The target is an RCK C-terminal domain-containing protein from Sirenicapillariaceae, possibly just one domain of it: MMHREKPTAVSIRVCFKSCYCGIRLRDIVLPEECQMLGLVRGNNVIFVSENPEVKCDDVLLAVAINPMYSPELQLCLKKLKPLSVSQISK

The starting binder is a nanobody (VHH): QVQLVETGGGLVQAGGSLRLSCAASGRTSSINSMAWFRQAPGTEREFVALIFWVGATSYADSVKGRFVISRDNDKNMAYLQMNSLKSEDTAIYYCGASTKYYTGRIRIRSMLDYWGQGTQVTVSS

A model of the two together, with the target as the first chain:
């Protein structure tokens, strides 16, 4: 029975408002069995070891080591999108 | 060592589609990522699309929404589906591969240590 599913990657472009300024890659809490790999900014890959501050238009790169957690990973990363200024209670 | 061979280039009318293929051979188990770059005459080689072996992708802004990079790890292939082609997409397209692990920050072009010979894509108006 046991066969290991291949890890599933998730990529998402970030668009920030000021309330998310200063978020660093290691500060992003991910679901179980998920890992942050890094981000792509322009023509560069910046790996999680550098722990960069996330900026608008970055493409975050993460992986669900166990693909069962891929939907949770996608949802987690989508919640990083900025809130509108008028909707702080979100 | 890794060898890369691109196929699928050719002449196509604007608005048309092409699919490029990149076959990897040799020590392919060491490949961590594959990418497509392109070079028009008189310009520097330009990033097009990147795919990590685990499936994560990134695209240049100029091709996003029109081009799709994909891979078949079992066949050691990377593909570039190019749709809605424009005359400015005319270039030699190169497949690149990374076999080393990196940390910190690196330019995508510098990360790729193997390159194919290139395949010409010509988009006529």

The site lies mostly on the target's strands, where Ala9, Leu37, Val40, Val45, Ile46, Phe47, Val59, Leu61 and Val63 offer nonpolar surface. Its polar residues include Lys6, Ser11, Arg13, Arg41, Asn43, Asn44, Ser49 and Glu50. Numbering runs sequentially along each chain, without an antibody scheme. All structures and outcomes here are a model's predictions, unverified by experiment. Each round is compared with the parent sequence, meaning the best design so far.

Round 1 makes p.Arg105Tyr/p.Ile108Leu in CDR3 and scores below the starting design. Neither version has a reliable placement on the target, so contacts cannot explain the difference. Both swaps are dropped.

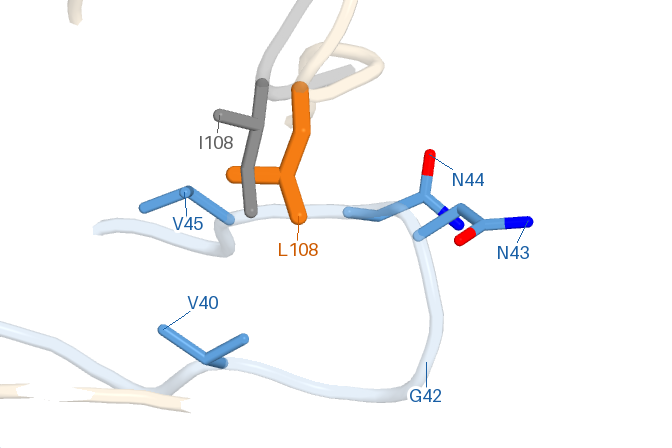
The p.Ile108Leu swap, with the old side chain gray, the new one orange, and target Val40, Gly42, Asn43, Asn44 and Val45 blue. In every panel, a dashed line is a polar contact in that particular model; the discussion ignores those that don't recur across predictions.

Round 2 pairs a CDR2 swap with one in CDR3, p.Val54Trp/p.Ile108Ser, and computed binding goes down. One adds a bulky ring and the other trades a hydrocarbon chain for a small polar group, but the binder's position is still too uncertain to interpret either. The starting design remains the parent sequence.

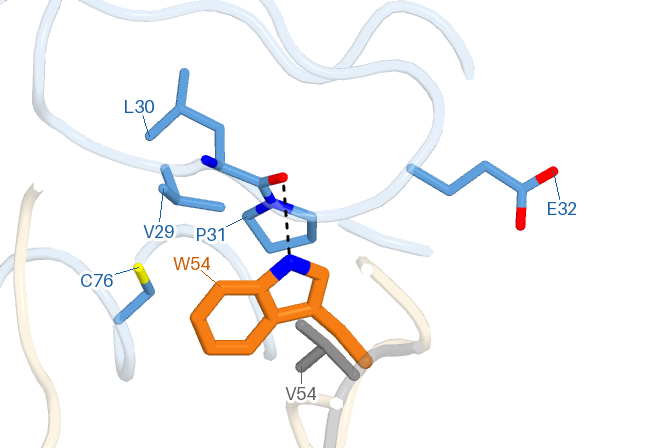
The p.Val54Trp swap near target Val29, Leu30, Pro31, Glu32 and Cys76, with the old binder laid onto the new pose.

In round 3, p.Thr57Asn in CDR2 is predicted to be advantageous. The binder now has a credible placement, in which its Asn57 lightly brushes target Ser11 and Val59. Such faint contact hardly explains the gain. Asparagine lacks threonine's branching next to the backbone and may let the loop adopt a more suitable shape. The swap is carried forward.

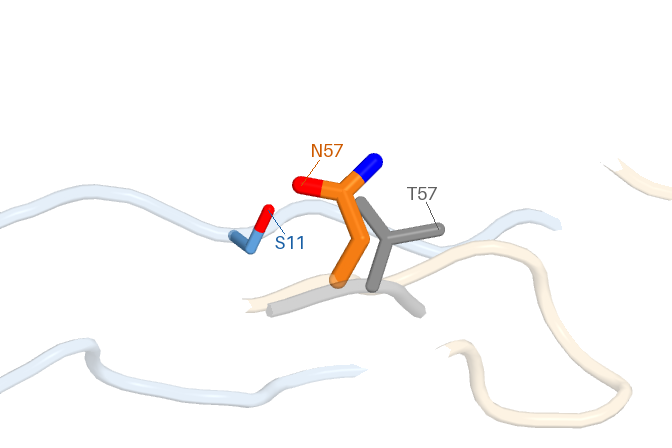
The p.Thr57Asn swap beside target Ser11.

Round 4 tries p.Ala56Ser/p.Ile108Val, in CDR2 and CDR3, and predicted binding is far weaker. In the parent sequence, Ala56 grazes target Ala9, Ser11 and Leu61. Binder Ile108 rests against target Asn43 and Asn44 and forms a backbone-to-backbone hydrogen bond with the former. The variant cannot be placed reliably. A hydroxyl may be unwelcome near the target's leucine, or the shorter valine may give CDR3 too little support. Neither swap is kept.

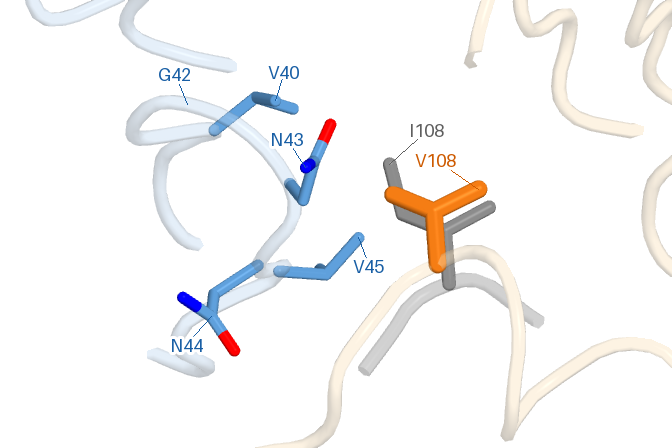
The p.Ile108Val swap with target Val40, Gly42, Asn43, Asn44 and Val45.

Round 5 changes CDR3 with p.Tyr102Leu/p.Ile106Trp and scores far above the parent sequence. Where binder Tyr102 lay against target Phe47, Leu102 meets both that ring and target Leu37. Binder Trp106 retains the isoleucine's backbone hydrogen bond to target Val45 and adds its own packing against target Phe47. Elsewhere, binder Phe52 settles onto target Leu37 and Phe47, and binder Thr103 gains a hydrogen bond to target Ser49.

A plausible reading is that the broad indole and compact leucine together bury this hydrophobic patch more fully, drawing neighboring residues in. Their separate shares are unknown, and both join the parent sequence.

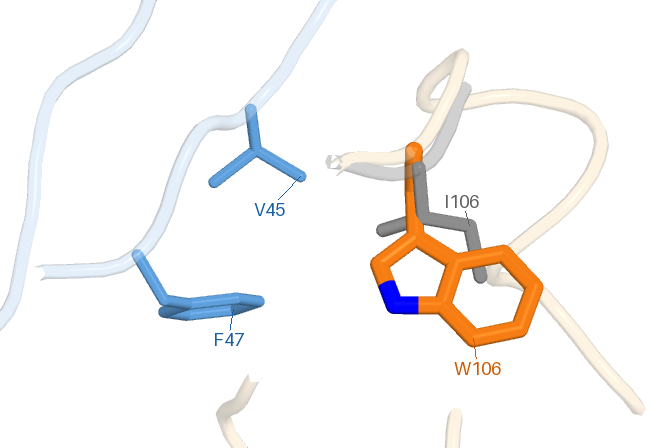
The p.Ile106Trp swap with target Val45 and Phe47.

With p.Val54Thr in CDR2, round 6 is inferior by the score. Binder Val54 contacts target Ala9 and Val63, whereas the threonine contacts target Leu37 and Val63. Binder Phe52 and Leu102 both lose their hold on target Leu37. Threonine is close to valine in shape, so the likely cost is a hydroxyl among nonpolar groups, along with the disturbed packing nearby. Valine stays.

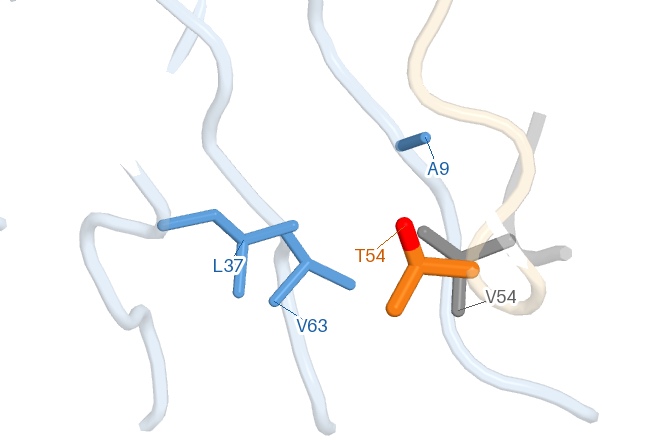
The p.Val54Thr swap among target Ala9, Leu37 and Val63.

Round 7 reverses a CDR3 charge with p.Arg109Glu, which is predicted to be tolerated, scoring about level with the parent sequence. Neither side chain makes lasting contact with the target, which probably explains why so drastic a chemical change matters so little. The swap is not adopted.

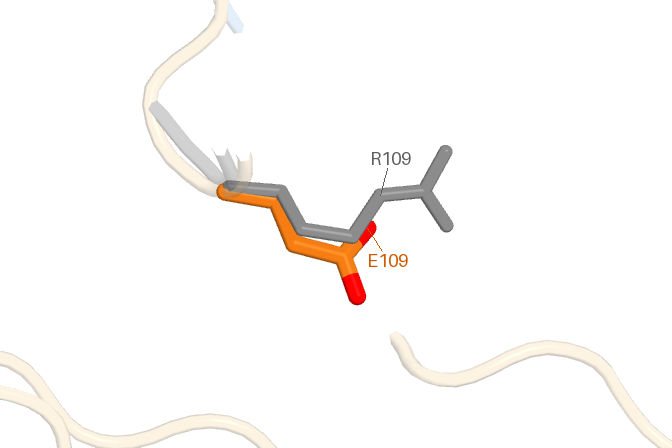
The p.Arg109Glu swap, with no target residue close enough to be drawn.

Round 8 introduces p.Gly55Ser/p.Leu102His across CDR2 and CDR3, and computed binding goes down sharply. Binder position 55 only skims target Ala9, before and after. Binder His102 still meets target Phe47 but no longer reaches target Leu37. The binder also loses the packing of its Phe52 on target Leu37, that of its Ala56 on target Leu61, and the hydrogen bond from its Thr103 to target Ser49. Polar histidine may cover the patch poorly, though losing glycine's flexibility could also distort CDR2. Both swaps are discarded.

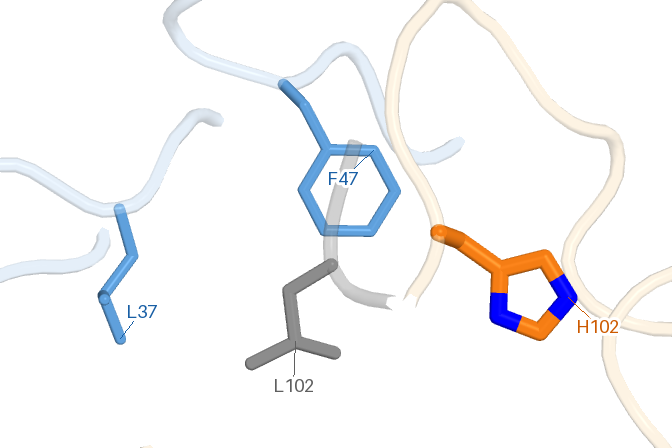
The p.Leu102His swap beside target Leu37 and Phe47.

In round 9, the CDR2 pair p.Phe52Pro/p.Val54Phe is predicted to be severely damaging. In the parent sequence, Phe52 spans target Leu37, Phe47 and Leu61, while Val54 covers target Ala9 and Val63. The variant has no dependable binding position. Proline removes the aromatic ring and constrains the backbone, and phenylalanine may overfill valine's space, so either could be responsible. The parent sequence stands.

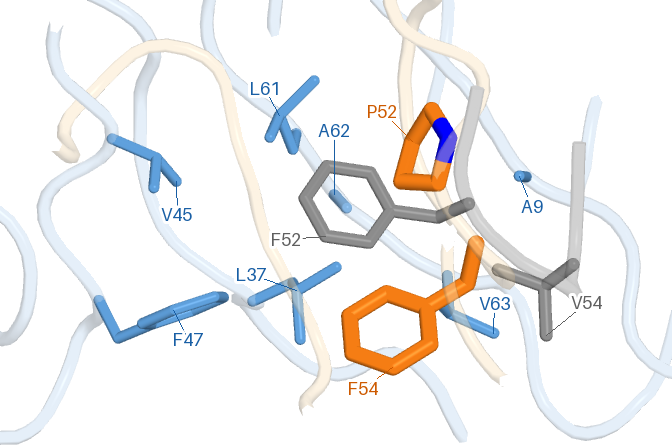
The p.Phe52Pro/p.Val54Phe variant laid onto the earlier design's pose, with target residues including Ala9, Leu37, Phe47, Leu61 and Val63.

Round 10, p.Phe52Tyr/p.Arg107Lys in CDR2 and CDR3, scores far below the parent sequence. Binder Phe52 has nonpolar partners, while binder Arg107 only grazes target Asn43 and Asn44. After the swaps, the arrangement of the complex becomes uncertain. Burying tyrosine's hydroxyl without a hydrogen-bond partner is a reasonable suspect, although the lysine cannot be cleared. Neither is retained.

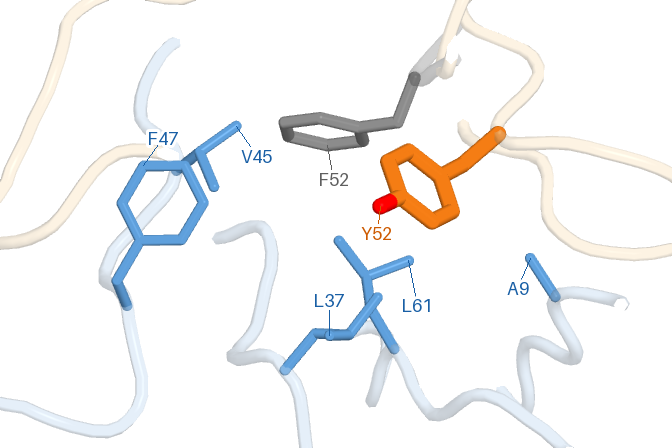
The p.Phe52Tyr swap with target Ala9, Leu37, Val45, Phe47 and Leu61.

Round 11 makes the single CDR2 swap p.Ser58Asp, and predicted binding is much weaker. Binder Ser58 sits against target Val40, but with aspartate there is no trustworthy placement. A carboxylate is costly to strip of water, and a valine offers nothing in return, which may account for the loss. The swap is rejected.

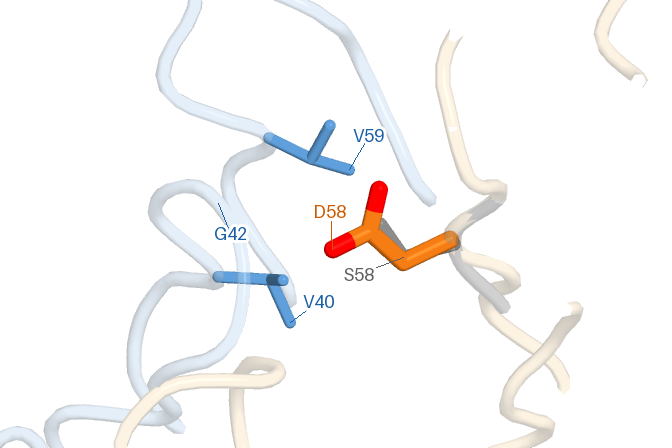
The p.Ser58Asp variant laid onto the earlier design's pose, near target Val40, Gly42 and Val59.

Round 12 applies p.Leu50Phe/p.Phe52Gln to CDR2 and is far inferior by the score. Beforehand, binder Leu50 just reaches target Val40, and binder Phe52 lies across target Leu37, Phe47 and Leu61. Afterward, no contacts can be assigned with confidence. Glutamine may be too polar for that surface, and the new ring at position 50 may crowd its surroundings. The parent sequence is unchanged.

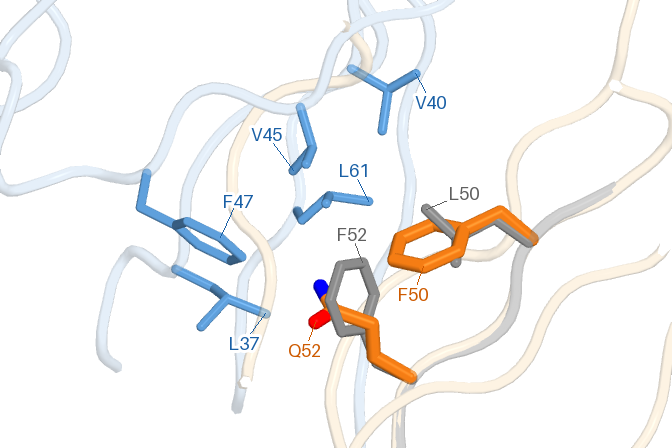
The p.Leu50Phe/p.Phe52Gln variant laid onto the earlier design's pose, with target Leu37, Val40, Val45, Phe47 and Leu61.

Round 13 brings p.Phe52Leu/p.Ser58Ala to CDR2, and computed binding goes up. Binder Leu52 keeps contact with target Phe47 but gives up target Leu37 and Leu61, and binder Leu102 also leaves target Leu37. In exchange, binder Ala58 touches target Val59 as well as Val40, and binder Leu50 comes to rest on target Val45. Smaller nonpolar side chains may let the loop seat more closely against these valines, outweighing the lost packing. Neither swap can be credited alone, and both are carried forward.

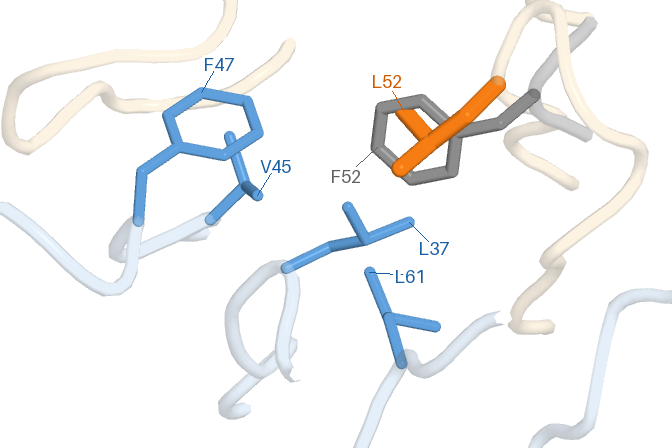
The p.Phe52Leu swap with target Leu37, Val45, Phe47 and Leu61.

In round 14, p.Thr103Ala/p.Arg107Met in CDR3 is predicted to be highly damaging. Binder Thr103 hydrogen-bonds to target Ser49, which alanine's side chain cannot do. The alanine instead brushes target Val29, outside the site, suggesting that the binder has shifted. Binder Met107 loses the arginine's light contact with target Asn43 and Asn44. The missing hydroxyl is an appealing explanation, but it is not tested alone. Both swaps are dropped.

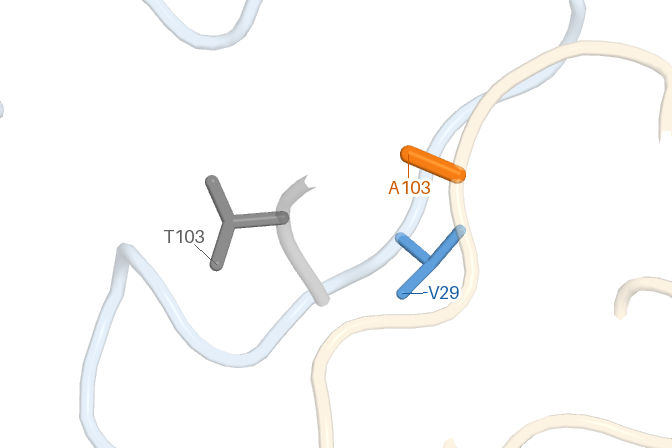
The p.Thr103Ala swap near target Val29, with the old binder laid onto the new pose.

Round 15 combines CDR2 and CDR3 swaps as p.Ala58Arg/p.Leu102Tyr, and the result scores far below the parent sequence. The fit of binder Ala58 against target Val40 and Val59, and of binder Leu102 against target Phe47, gives way to an unresolved interface. Tyrosine at 102 is compatible with a defined complex in round 3, so suspicion leans toward the long, charged arginine, though both may contribute. Neither is kept.

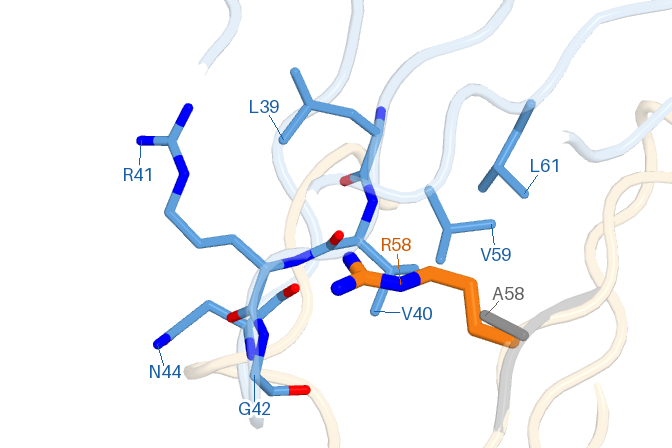
The p.Ala58Arg swap, with the variant laid onto the earlier design's pose near target residues including Val40, Arg41, Val59 and Leu61.

Round 16 tests p.Leu52Tyr/p.Gly104Asn, in CDR2 and CDR3, and predicted binding is far weaker. In the parent sequence, Leu52 leans on target Phe47, while the backbone of binder Gly104 hydrogen-bonds to that residue's backbone and to target Ser49. The variant finds no convincing position. Such a close backbone approach may leave no room for asparagine, and tyrosine again brings a hydroxyl toward nonpolar surface. The pair is set aside.

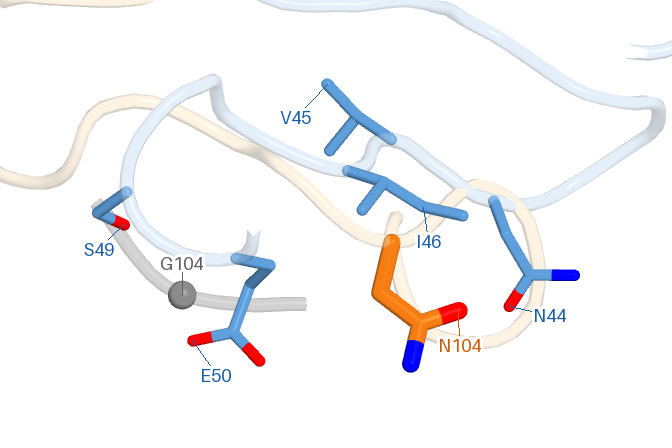
The p.Gly104Asn swap, with the variant laid onto the earlier design's pose near target Asn44, Val45, Ile46, Ser49 and Glu50.

With p.Ala56Gln/p.Trp106Ile in CDR2 and CDR3, round 17 sends computed binding steeply down. Binder Ala56 nestles against target Leu61, and binder Trp106 covers target Phe47 while pairing with the backbone of target Val45. None of this can be located reliably in the variant. Glutamine may be too large and polar for alanine's place, and restoring isoleucine probably sacrifices the ring packing. Both swaps are discarded.

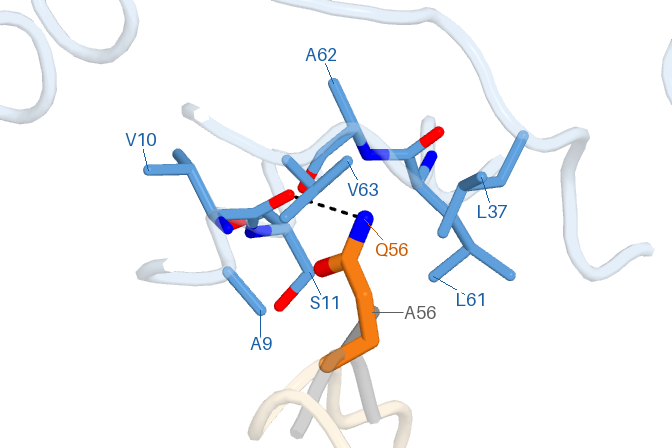
The p.Ala56Gln swap among target residues including Ala9, Ser11, Leu37, Leu61 and Val63.

The best design overall comes from round 13. It carries p.Phe52Leu/p.Thr57Asn/p.Ser58Ala/p.Tyr102Leu/p.Ile106Trp, scores far above the start and has a confidently modelled interface.

Its sequence is: QVQLVETGGGLVQAGGSLRLSCAASGRTSSINSMAWFRQAPGTEREFVALILWVGANAYADSVKGRFVISRDNDKNMAYLQMNSLKSEDTAIYYCGASTKYLTGRWRIRSMLDYWGQGTQVTVSS

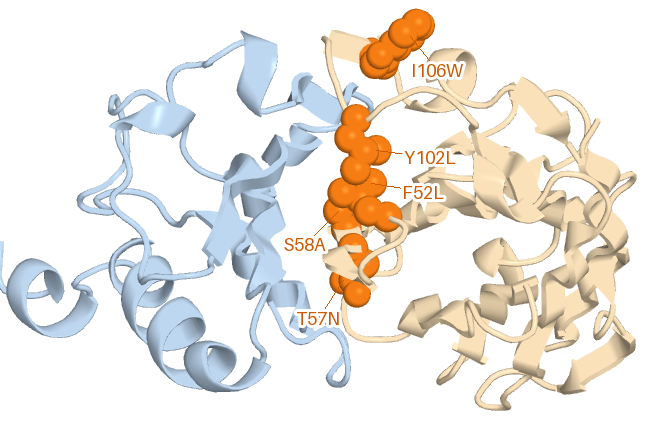
The whole final complex, with the target pale blue, the binder pale orange and the side chains that differ from the start as orange spheres.

The predictions favor a binder whose CDR3 runs along a target strand, with binder Gly104, Trp106 and Ile108 bonding backbone to backbone with target Phe47, Val45 and Asn43, respectively. They also favor surrounding target Phe47 with hydrophobic side chains, here binder Leu52, Leu102, Trp106 and Met111, and keeping a hydroxyl at binder position 103 for target Ser49.

In CDR2, the preference is for modestly sized nonpolar residues: Leu50 on target Val45, Val54 on target Val63, Ala56 on target Leu61, and Ala58 on target Val40 and Val59. Asparagine is preferred to threonine at binder position 57, which ends up in a backbone hydrogen bond with target Ser11. In the binder's framework, Asp61 and Asp74 form modelled salt bridges with target Arg13 and Lys6, respectively, though their value is untested. Binder Lys64 and Arg105 sit near the like charges of target Arg13 and Arg41, but binder Arg105 also lies against target Ile46 and Glu50, so replacing it may carry a cost.

The predictions argue most directly against threonine at binder position 54 and aspartate at 58, each tested alone. Paired swaps suggest, less firmly, avoiding polar groups at binder positions 52, 56 and 102, extra bulk at 50, 54, 58 and 104, and smaller side chains at 106 and 108. Overall, they favor closely fitting hydrophobic side chains that leave CDR3 room to pair with the target's backbone.